The target is the tail fiber assembly protein from Limnobaculum xujianqingii.

Target sequence: MIKLKNLKPYTPEDPKFGSMVAYLQDDAGLDWYEAQKLFRPDTLKVATDNNGIIVAFEYDVSMLTPPDNFNVTEIPADEVPDDLENDGTWQIDTADKITKRILSGQEAIRVAEIEQKQRLNAVTALIDPLFDAVDLGIATADEKQRYDELRKYRVLLSRVDISKAPDIDWPEVP

Starting binder sequence: NSLPPKIFLLGDRPRASEKDIEKIFSEMESQGIDPEKMKIGESHIFVINDKLYKVTKSKNGLLVVTEV

Computed backbone of the complex, before any changes:
Amino acid sequence: MIKLKNLKPYTPEDPKFGSMVAYLQDDAGLDWYEAQKLFRPDTLKVATDNNGIIVAFEYDVSMLTPPDNFNVTEIPADEVPDDLENDGTWQIDTADKITKRILSGQEAIRVAEIEQKQRLNAVTALIDPLFDAVDLGIATADEKQRYDELRKYRVLLSRVDISKAPDIDWPEVP
Amino acid sequence: NSLPPKIFLLGDRPRASEKDIEKIFSEMESQGIDPEKMKIGESHIFVINDKLYKVTKSKNGLLVVTEV
């Protein structure tokens, strides 16, 4: 089982993929692209911050998105929880196990802020073409009705009180 | 002039060559796509030497290149 600690940017003396590629090395000086070859194919590769909080995971280590200053640990597939999500509520503990964590009140509020923004962005993407149809005077009756429903939902969504996280009553998507 | 942004390679089949990377940046310039002005999560697809490459601005400010 391979562990990489504190992968961080560096400039290799002989860059295999040229000078336009970002290279990372761990605390032992092992190159990230070369280190990928050392992992077992049937393990989950888990990226964590310095507090052990899971920030990314992939079975194909070559597909891990590069966070700044991250650690990588291999976890046997039979030790991976069925409900694992990349939502900030999972960690690698001091026994190298995937465990659920309880968010602080401030962390829960921050997660709720991100969720509200994501939902607002998603509904705005649905509204924008309908607005164009309404504004140009070419909307069908169905398009106008959908436009009105989505705008009402967006107003309710914007009014959600995230300070009540994690106990948030999200409005129903129309 | 600032140095071109560095990229991070995803996938291992085959990784983008230095020549293909140079052509990707040239094509971004010709289309008026400024890597420094790309928003987080913004992506573009380019055809280079009959290969499809997706370029995405990641959270840490690096461009991530994947062969589609």

Every structure here is a computer model, and every effect on binding is an estimate that no experiment has tested.

## Round 1: Ser2→Asn

We begin with Ser2→Asn, in a loop at the binder's N-terminus. The serine has no lasting contact with the target.

Against the starting design, the Ser2→Asn variant loses on predicted affinity. The model can no longer place the binder on the target with confidence. The contacts don't explain why such a mild change should matter, and we keep the serine.

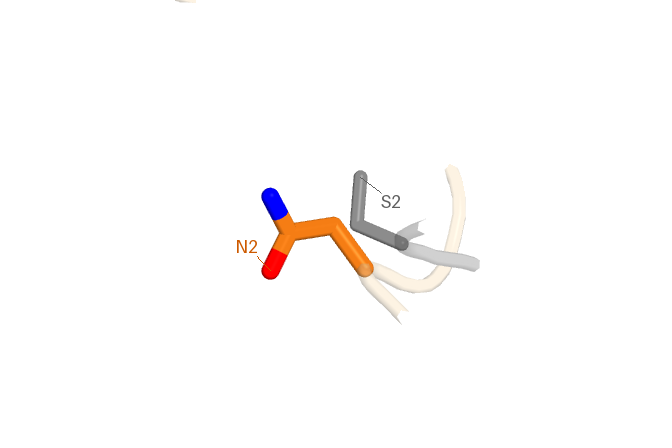
Ser2→Asn, with the old side chain in gray and the new one in orange; target residues, blue in these close-ups, are too far away to be drawn here. Throughout, dashed lines are the polar contacts of just the one model drawn; a bond that most other predictions lack is treated as absent in the text.

## Round 2: Arg15→Phe

Next comes Arg15→Phe, in the loop after the binder's first strand. The arginine lies against the target's Phe17 and hydrogen-bonds to its Gln36.

With the starting design as reference, computed affinity decreases. The new phenylalanine finds no steady partner, although the binder's neighboring Pro14 now touches the target's Phe17. Arginine can rest against an aromatic ring while donating a hydrogen bond from its tip. Phenylalanine has no such donor, which probably accounts for some of the loss. Arg15 stays.

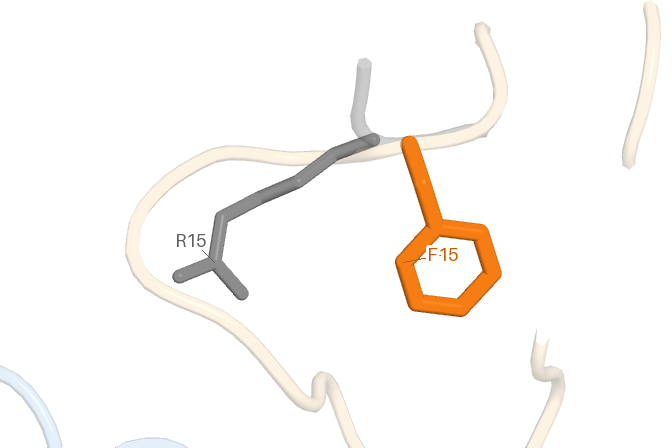
Arg15→Phe, with the old binder laid onto the new pose and no target residue near enough to draw.

## Round 3: Arg15→Lys and Ile21→Met

Now we have two changes together, Arg15→Lys and Ile21→Met. Arg15 reaches the target's Phe17 and Gln36, while Ile21, in the binder's first helix, sits against the target's Met20.

As far as predicted binding goes, the pair is detrimental. Lys15 makes no stable contact, Met21 meets the target's Val21 instead of Met20, and the binder shifts. Its Asn60 gains contact with the target's Thr65, but its Lys6 loses a hydrogen bond to the Ser19 backbone, and its Phe8 and Leu9 leave the target's Pro66 and Val21, respectively.

Positive charge alone seems insufficient to hold the contacts at position 15. We can't divide the blame between the changes, and neither is kept.

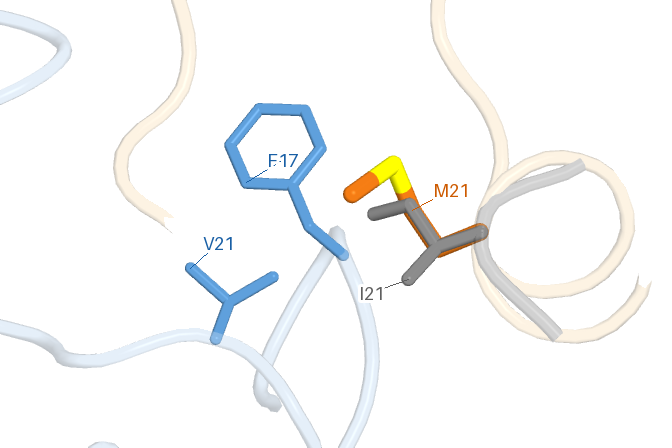
Ile21→Met beside the target's Phe17 and Val21, with the old binder laid onto the new pose.

## Round 4: Leu10→Phe

Just past the binder's first strand, we try Leu10→Phe. The leucine rests on Met63, in a short helix of the target.

Leu10→Phe greatly weakens predicted binding, and no reliable arrangement of the complex emerges. Both side chains are hydrophobic, so the likely issue is shape. A broad, rigid ring may not fit where leucine does, especially with the adjacent Gly11 close enough to hydrogen-bond to the target's Ser62, backbone to backbone. We stay with leucine.

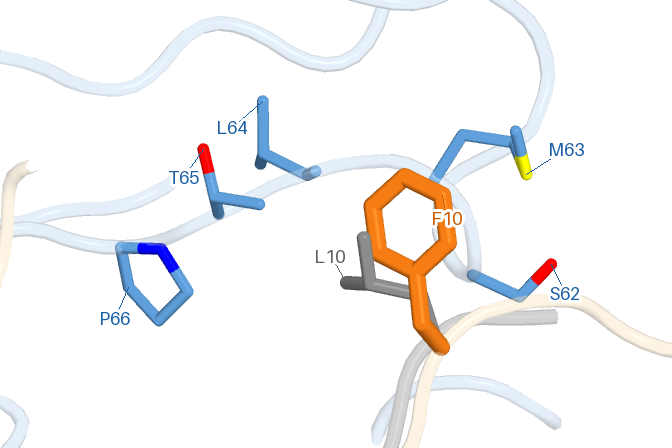
Leu10→Phe with the target's Ser62, Met63, Leu64, Thr65 and Pro66.

## Round 5: Phe8→Leu

Here is the reverse substitution at another site, Phe8→Leu, within the binder's first strand. The ring nestles among the target's Leu24, Trp32, Tyr33 and Pro66.

Swapped into the starting design, Phe8→Leu impairs modeled binding. The leucine touches the target's Thr65 and Pro66 but no longer reaches Leu24, Trp32 or Tyr33. Elsewhere, the binder's Glu22 comes away from the target's Met20. This pocket appears to suit an aromatic ring, which extends farther than leucine and offers a flat face to its neighbors. The change is dropped.

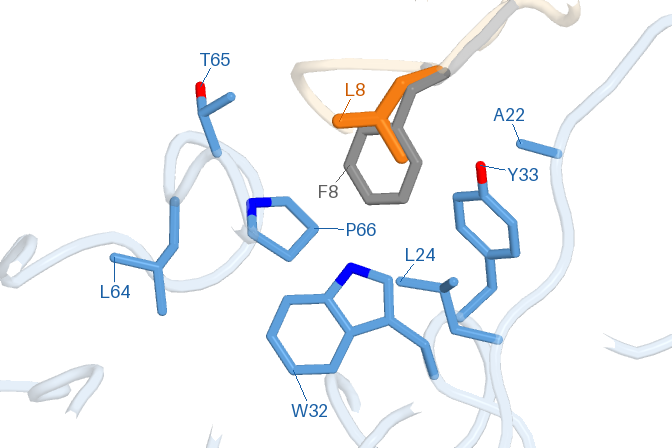
Phe8→Leu among the target's Ala22, Leu24, Trp32, Tyr33, Leu64, Thr65 and Pro66.

## Round 6: Lys6→Asp and Asp12→Glu

This round alters the loops on either side of that strand, with Lys6→Asp and Asp12→Glu. The binder's Lys6 hydrogen-bonds to the backbone of the target's Ser19 and lies along Val21 and Ala22. Its Asp12 touches the target's Ser62, near the similarly charged Asp60.

Against the starting design, this variant loses heavily on predicted affinity, and the model cannot settle on how it binds. Aspartate lacks lysine's long hydrocarbon stem and its ability to donate a hydrogen bond. Glutamate, meanwhile, might push a negative charge closer to the target's Asp60. Either or both could be responsible, and we discard the pair.

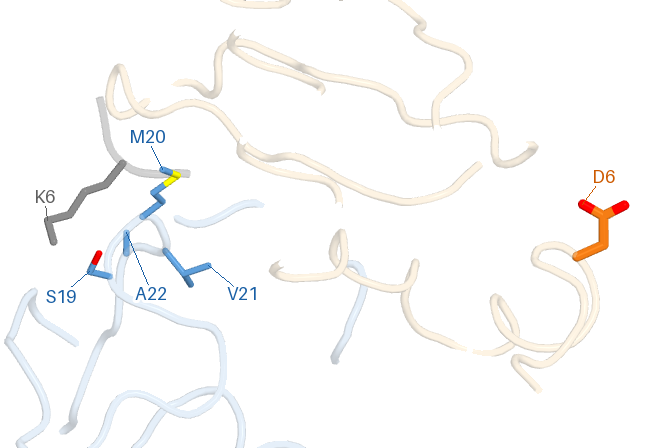
Lys6→Asp near the target's Ser19, Met20, Val21 and Ala22, with the variant laid onto the earlier design's pose.

## Round 7: Phe8→Leu and Arg15→Lys

Two changes we have already met now appear together, Phe8→Leu and Arg15→Lys. Phe8 occupies the pocket around the target's Trp32 and Tyr33, and Arg15 engages its Phe17 and Gln36.

Expected affinity falls relative to the starting design. Leu8 touches only the target's Thr65, Lys15 again has no steady partner, and the binder's Asn60 loses its hydrogen bond to the backbone of the target's Pro66. The leucine was already unfavorable alone, so we can't tell what the lysine adds. The starting design remains the best design so far.

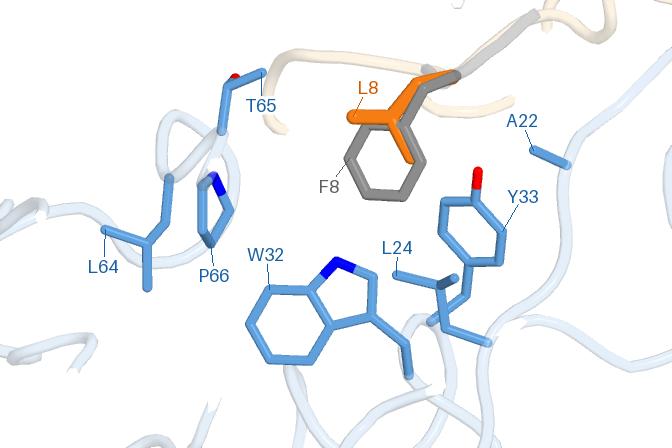
Phe8→Leu in the paired variant, with the target's Ala22, Leu24, Trp32, Tyr33, Leu64, Thr65 and Pro66.

## Round 8: Ile7→Val and Ser26→Lys

The next pair is Ile7→Val and Ser26→Lys. Ile7, in the binder's first strand, forms backbone hydrogen bonds with the backbone of the target's Met20 and Ala22. Ser26, in the first helix, has no regular contact with the target.

For predicted binding, the pair is beneficial. Val7 preserves the backbone pairing, Lys26 stays off the interface, and the binder's Asp12 gains a hydrogen bond to the target's Ser62.

Valine is branched like isoleucine and well suited to a strand, while lysine generally favors a helix more than serine does. Either might help the binder seat itself, but we can't credit one alone. Both go forward in the new best design so far.

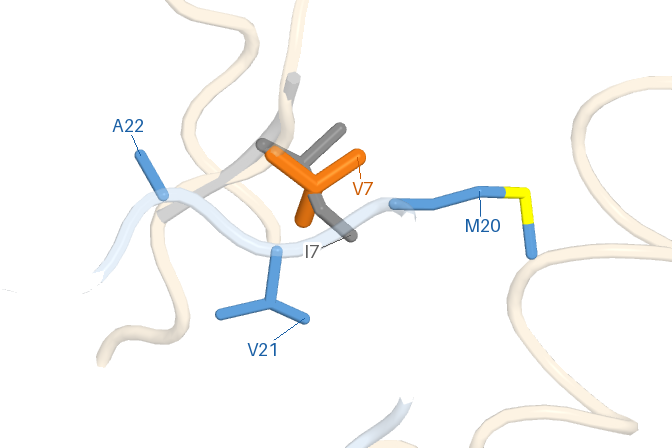
Ile7→Val alongside the target's Met20, Val21 and Ala22.

## Round 9: Asn60→Ile

On that new background we make Asn60→Ile, in a loop late in the binder's chain. In this design the asparagine only grazes the target's Pro66 and Asp68.

Asn60→Ile sharply weakens computed binding. The isoleucine settles against the target's Thr65 and Pro67, and the binder moves. Its Phe8 now pairs with the backbone of the target's Met20 and Ala22, and its Leu9 reaches Thr65. Meanwhile, Val7 loses its bond to the target's Ala22, Lys6 leaves Val21, and Phe8 leaves Trp32.

The strand seems to have slipped out of register, so a new hydrophobic contact at the edge may have cost the fit at the center. We retain Asn60.

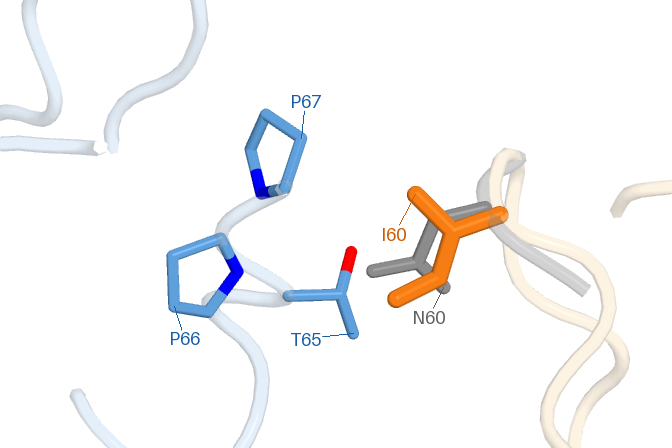
Asn60→Ile with the target's Thr65, Pro66 and Pro67, the old binder laid onto the new pose.

## Round 10: Arg15→Val

We return to the binder's position 15 with Arg15→Val. The arginine currently lies against the target's Phe17 and Tyr33 and hydrogen-bonds to Gln36.

Introduced into the best design so far, Arg15→Val severely impairs predicted binding. Valine holds no steady contact, and the binder's Asp12 withdraws from the target's Ser62 and Asp60. The binder's Phe8 does pick up the target's Leu24, and Pro14 picks up Phe17, evidently without making up the difference.

Phenylalanine, lysine and valine have all failed to hold these contacts. That suggests arginine's combination of reach and a flat, hydrogen-bonding tip matters, and it stays.

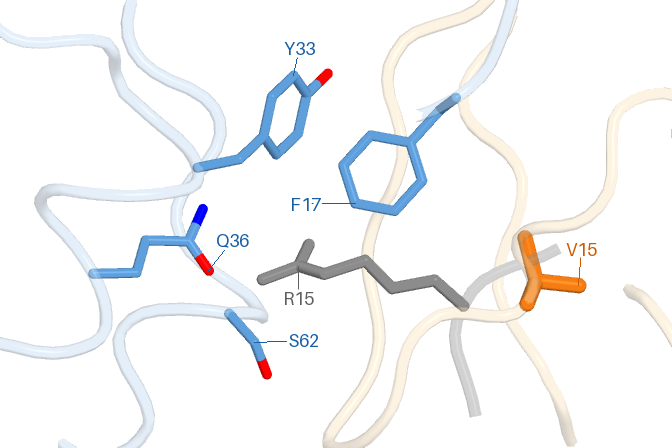
Arg15→Val with the target's Phe17, Tyr33, Gln36 and Ser62.

## Round 11: Arg13→Pro

In the same binder loop comes Arg13→Pro. This arginine has no persistent contact with the target.

Against the best design so far, the Arg13→Pro variant loses on modeled affinity. Proline makes no contact either, but look next door: the binder's Asp12 trades its side-chain contacts with the target's Ser62 for a backbone hydrogen bond, and moves away from Asp60. Proline restricts the backbone, so it probably reshapes the loop and turns its neighbor. We leave it behind.

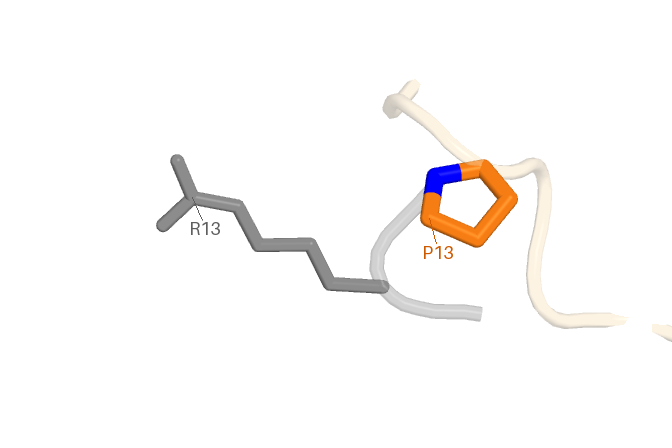
Arg13→Pro, with the old binder laid onto the new pose and no target residue within drawing range.

## Round 12: Glu18→Met

Now we try Glu18→Met, early in the binder's first helix. The glutamate lies against the target's Gly18.

Compared with the best design so far, predicted affinity drops steeply, and the binder's placement becomes uncertain. The light contact with glycine doesn't explain so large an effect. One possibility is that the negative charge stabilizes the start of the helix, as glutamate often does. Glu18 remains.

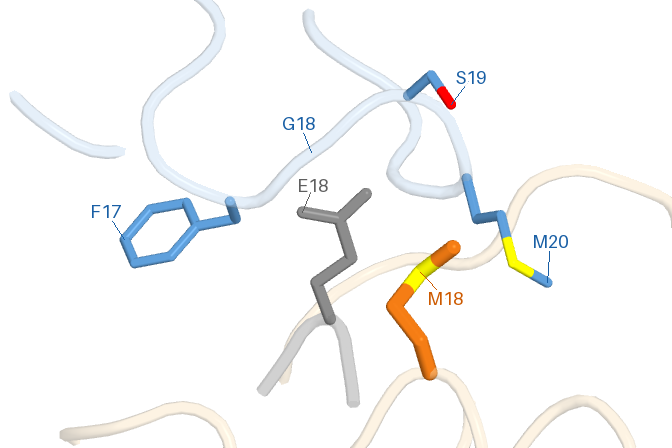
Glu18→Met near the target's Phe17, Gly18, Ser19 and Met20.

## Round 13: Asp12→Ile

Back in the loop, the change is Asp12→Ile. The binder's aspartate touches and hydrogen-bonds to the target's Ser62, with the negative charge of the target's Asp60 nearby.

In terms of expected binding, Asp12→Ile is strongly detrimental. Isoleucine makes no lasting contact, and the binder's Arg15 loses its hold on the target's Phe17 and Gln36.

Recall that replacing Arg15 with valine dislodged Asp12. The two residues appear to support each other in shaping this loop, and that role, along with the Ser62 bond, seems to outweigh any repulsion from Asp60. We keep the aspartate.

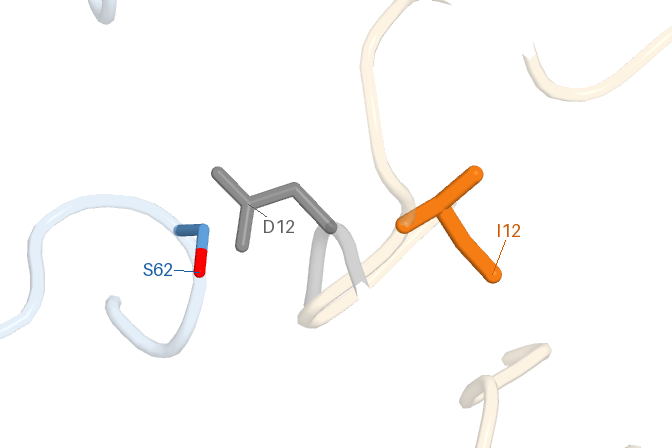
Asp12→Ile beside the target's Ser62.

## Round 14: Phe8→Tyr

We revisit the binder's first strand with Phe8→Tyr. In the best design so far, the phenylalanine contacts the target's Trp32 and Pro66.

Phe8→Tyr improves predicted binding. The tyrosine sits against the target's Tyr33, Thr65 and Pro66, and hydrogen-bonds to Trp32 and to the backbone of Leu64.

It keeps the ring that leucine lacked and adds a hydroxyl able to both donate and accept hydrogen bonds. Burying a polar group usually pays only when partners are waiting, and this pocket appears to provide them. Tyr8 joins Val7 and Lys26 in the best design so far.

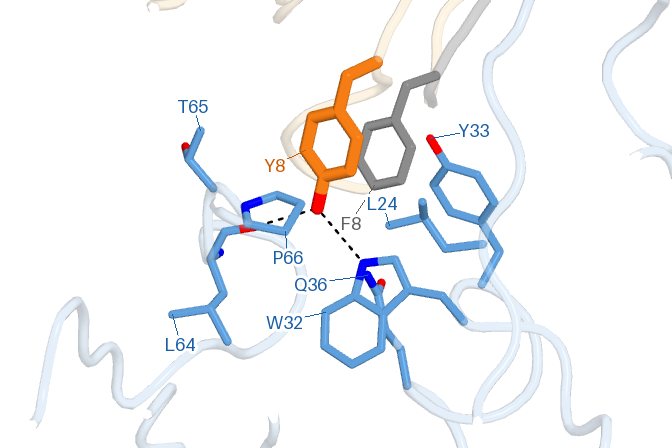
Phe8→Tyr among the target's Leu24, Trp32, Tyr33, Gln36, Leu64, Thr65 and Pro66.

## Round 15: Ser58→Glu

Then we have Ser58→Glu, in the binder's third strand. The serine makes no sustained contact with the target.

Placed in the best design so far, Ser58→Glu greatly impairs computed binding. The glutamate has no steady partner on the target either, so the contacts leave this result unexplained. We keep the serine.

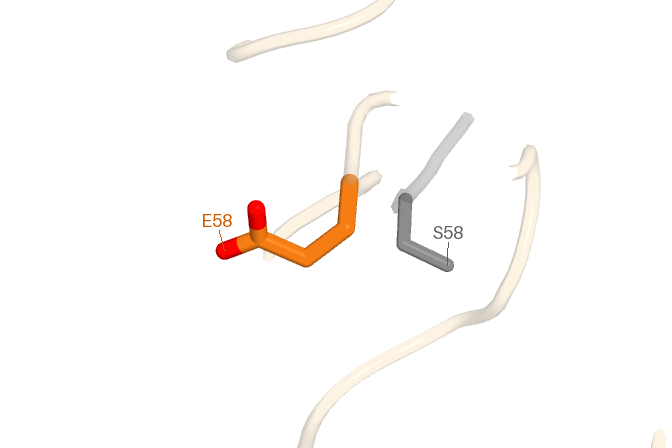
Ser58→Glu, with no target residue close enough to appear.

## What this target wants

The best design overall comes from round 14 and carries Ile7→Val, Phe8→Tyr and Ser26→Lys. It is predicted to bind far better than the start, with a confidently modeled interface.

Final binder sequence: NSLPPKVYLLGDRPRASEKDIEKIFKEMESQGIDPEKMKIGESHIFVINDKLYKVTKSKNGLLVVTEV

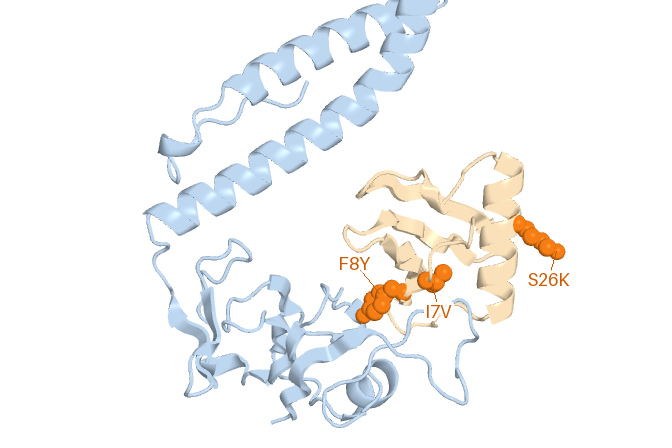
The whole final complex, with the target in pale blue, the binder in pale orange and the side chains that differ from the start as orange spheres.

The predictions favor a binder whose first strand stays in register, with position 7 paired to the backbone of the target's Met20 and Ala22. Valine serves there, though its benefit is seen only together with Lys26. Position 8 wants an aromatic ring, preferably tyrosine, which also bonds to the target's Trp32 and Leu64. On either side, the favored design keeps the long donor Lys6 by the target's Ser19 and the hydrophobic Leu9 against Phe17, Val21 and Tyr33.

In the following loop, the models prefer leucine at position 10 against the target's Met63, a short polar aspartate at 12 for Ser62, and arginine at 15 for Phe17, Tyr33 and Gln36. The binder's Gly11, never varied, adds a backbone bond to Ser62. Around the edge, the favored design retains Glu18 against the target's Gly18; Ile21, Glu22 and Phe25 over Met20; Leu62 on Ala22; and a polar Asn60 bonded to the Pro66 backbone.

The predictions argue against leucine at binder position 8, phenylalanine at 10, proline at 13, and the hydrophobic replacements tried at 12, 15, 18 and 60. They also urge caution away from the interface, since changes at positions 2 and 58 lower predicted affinity even though neither serine steadily touches the target.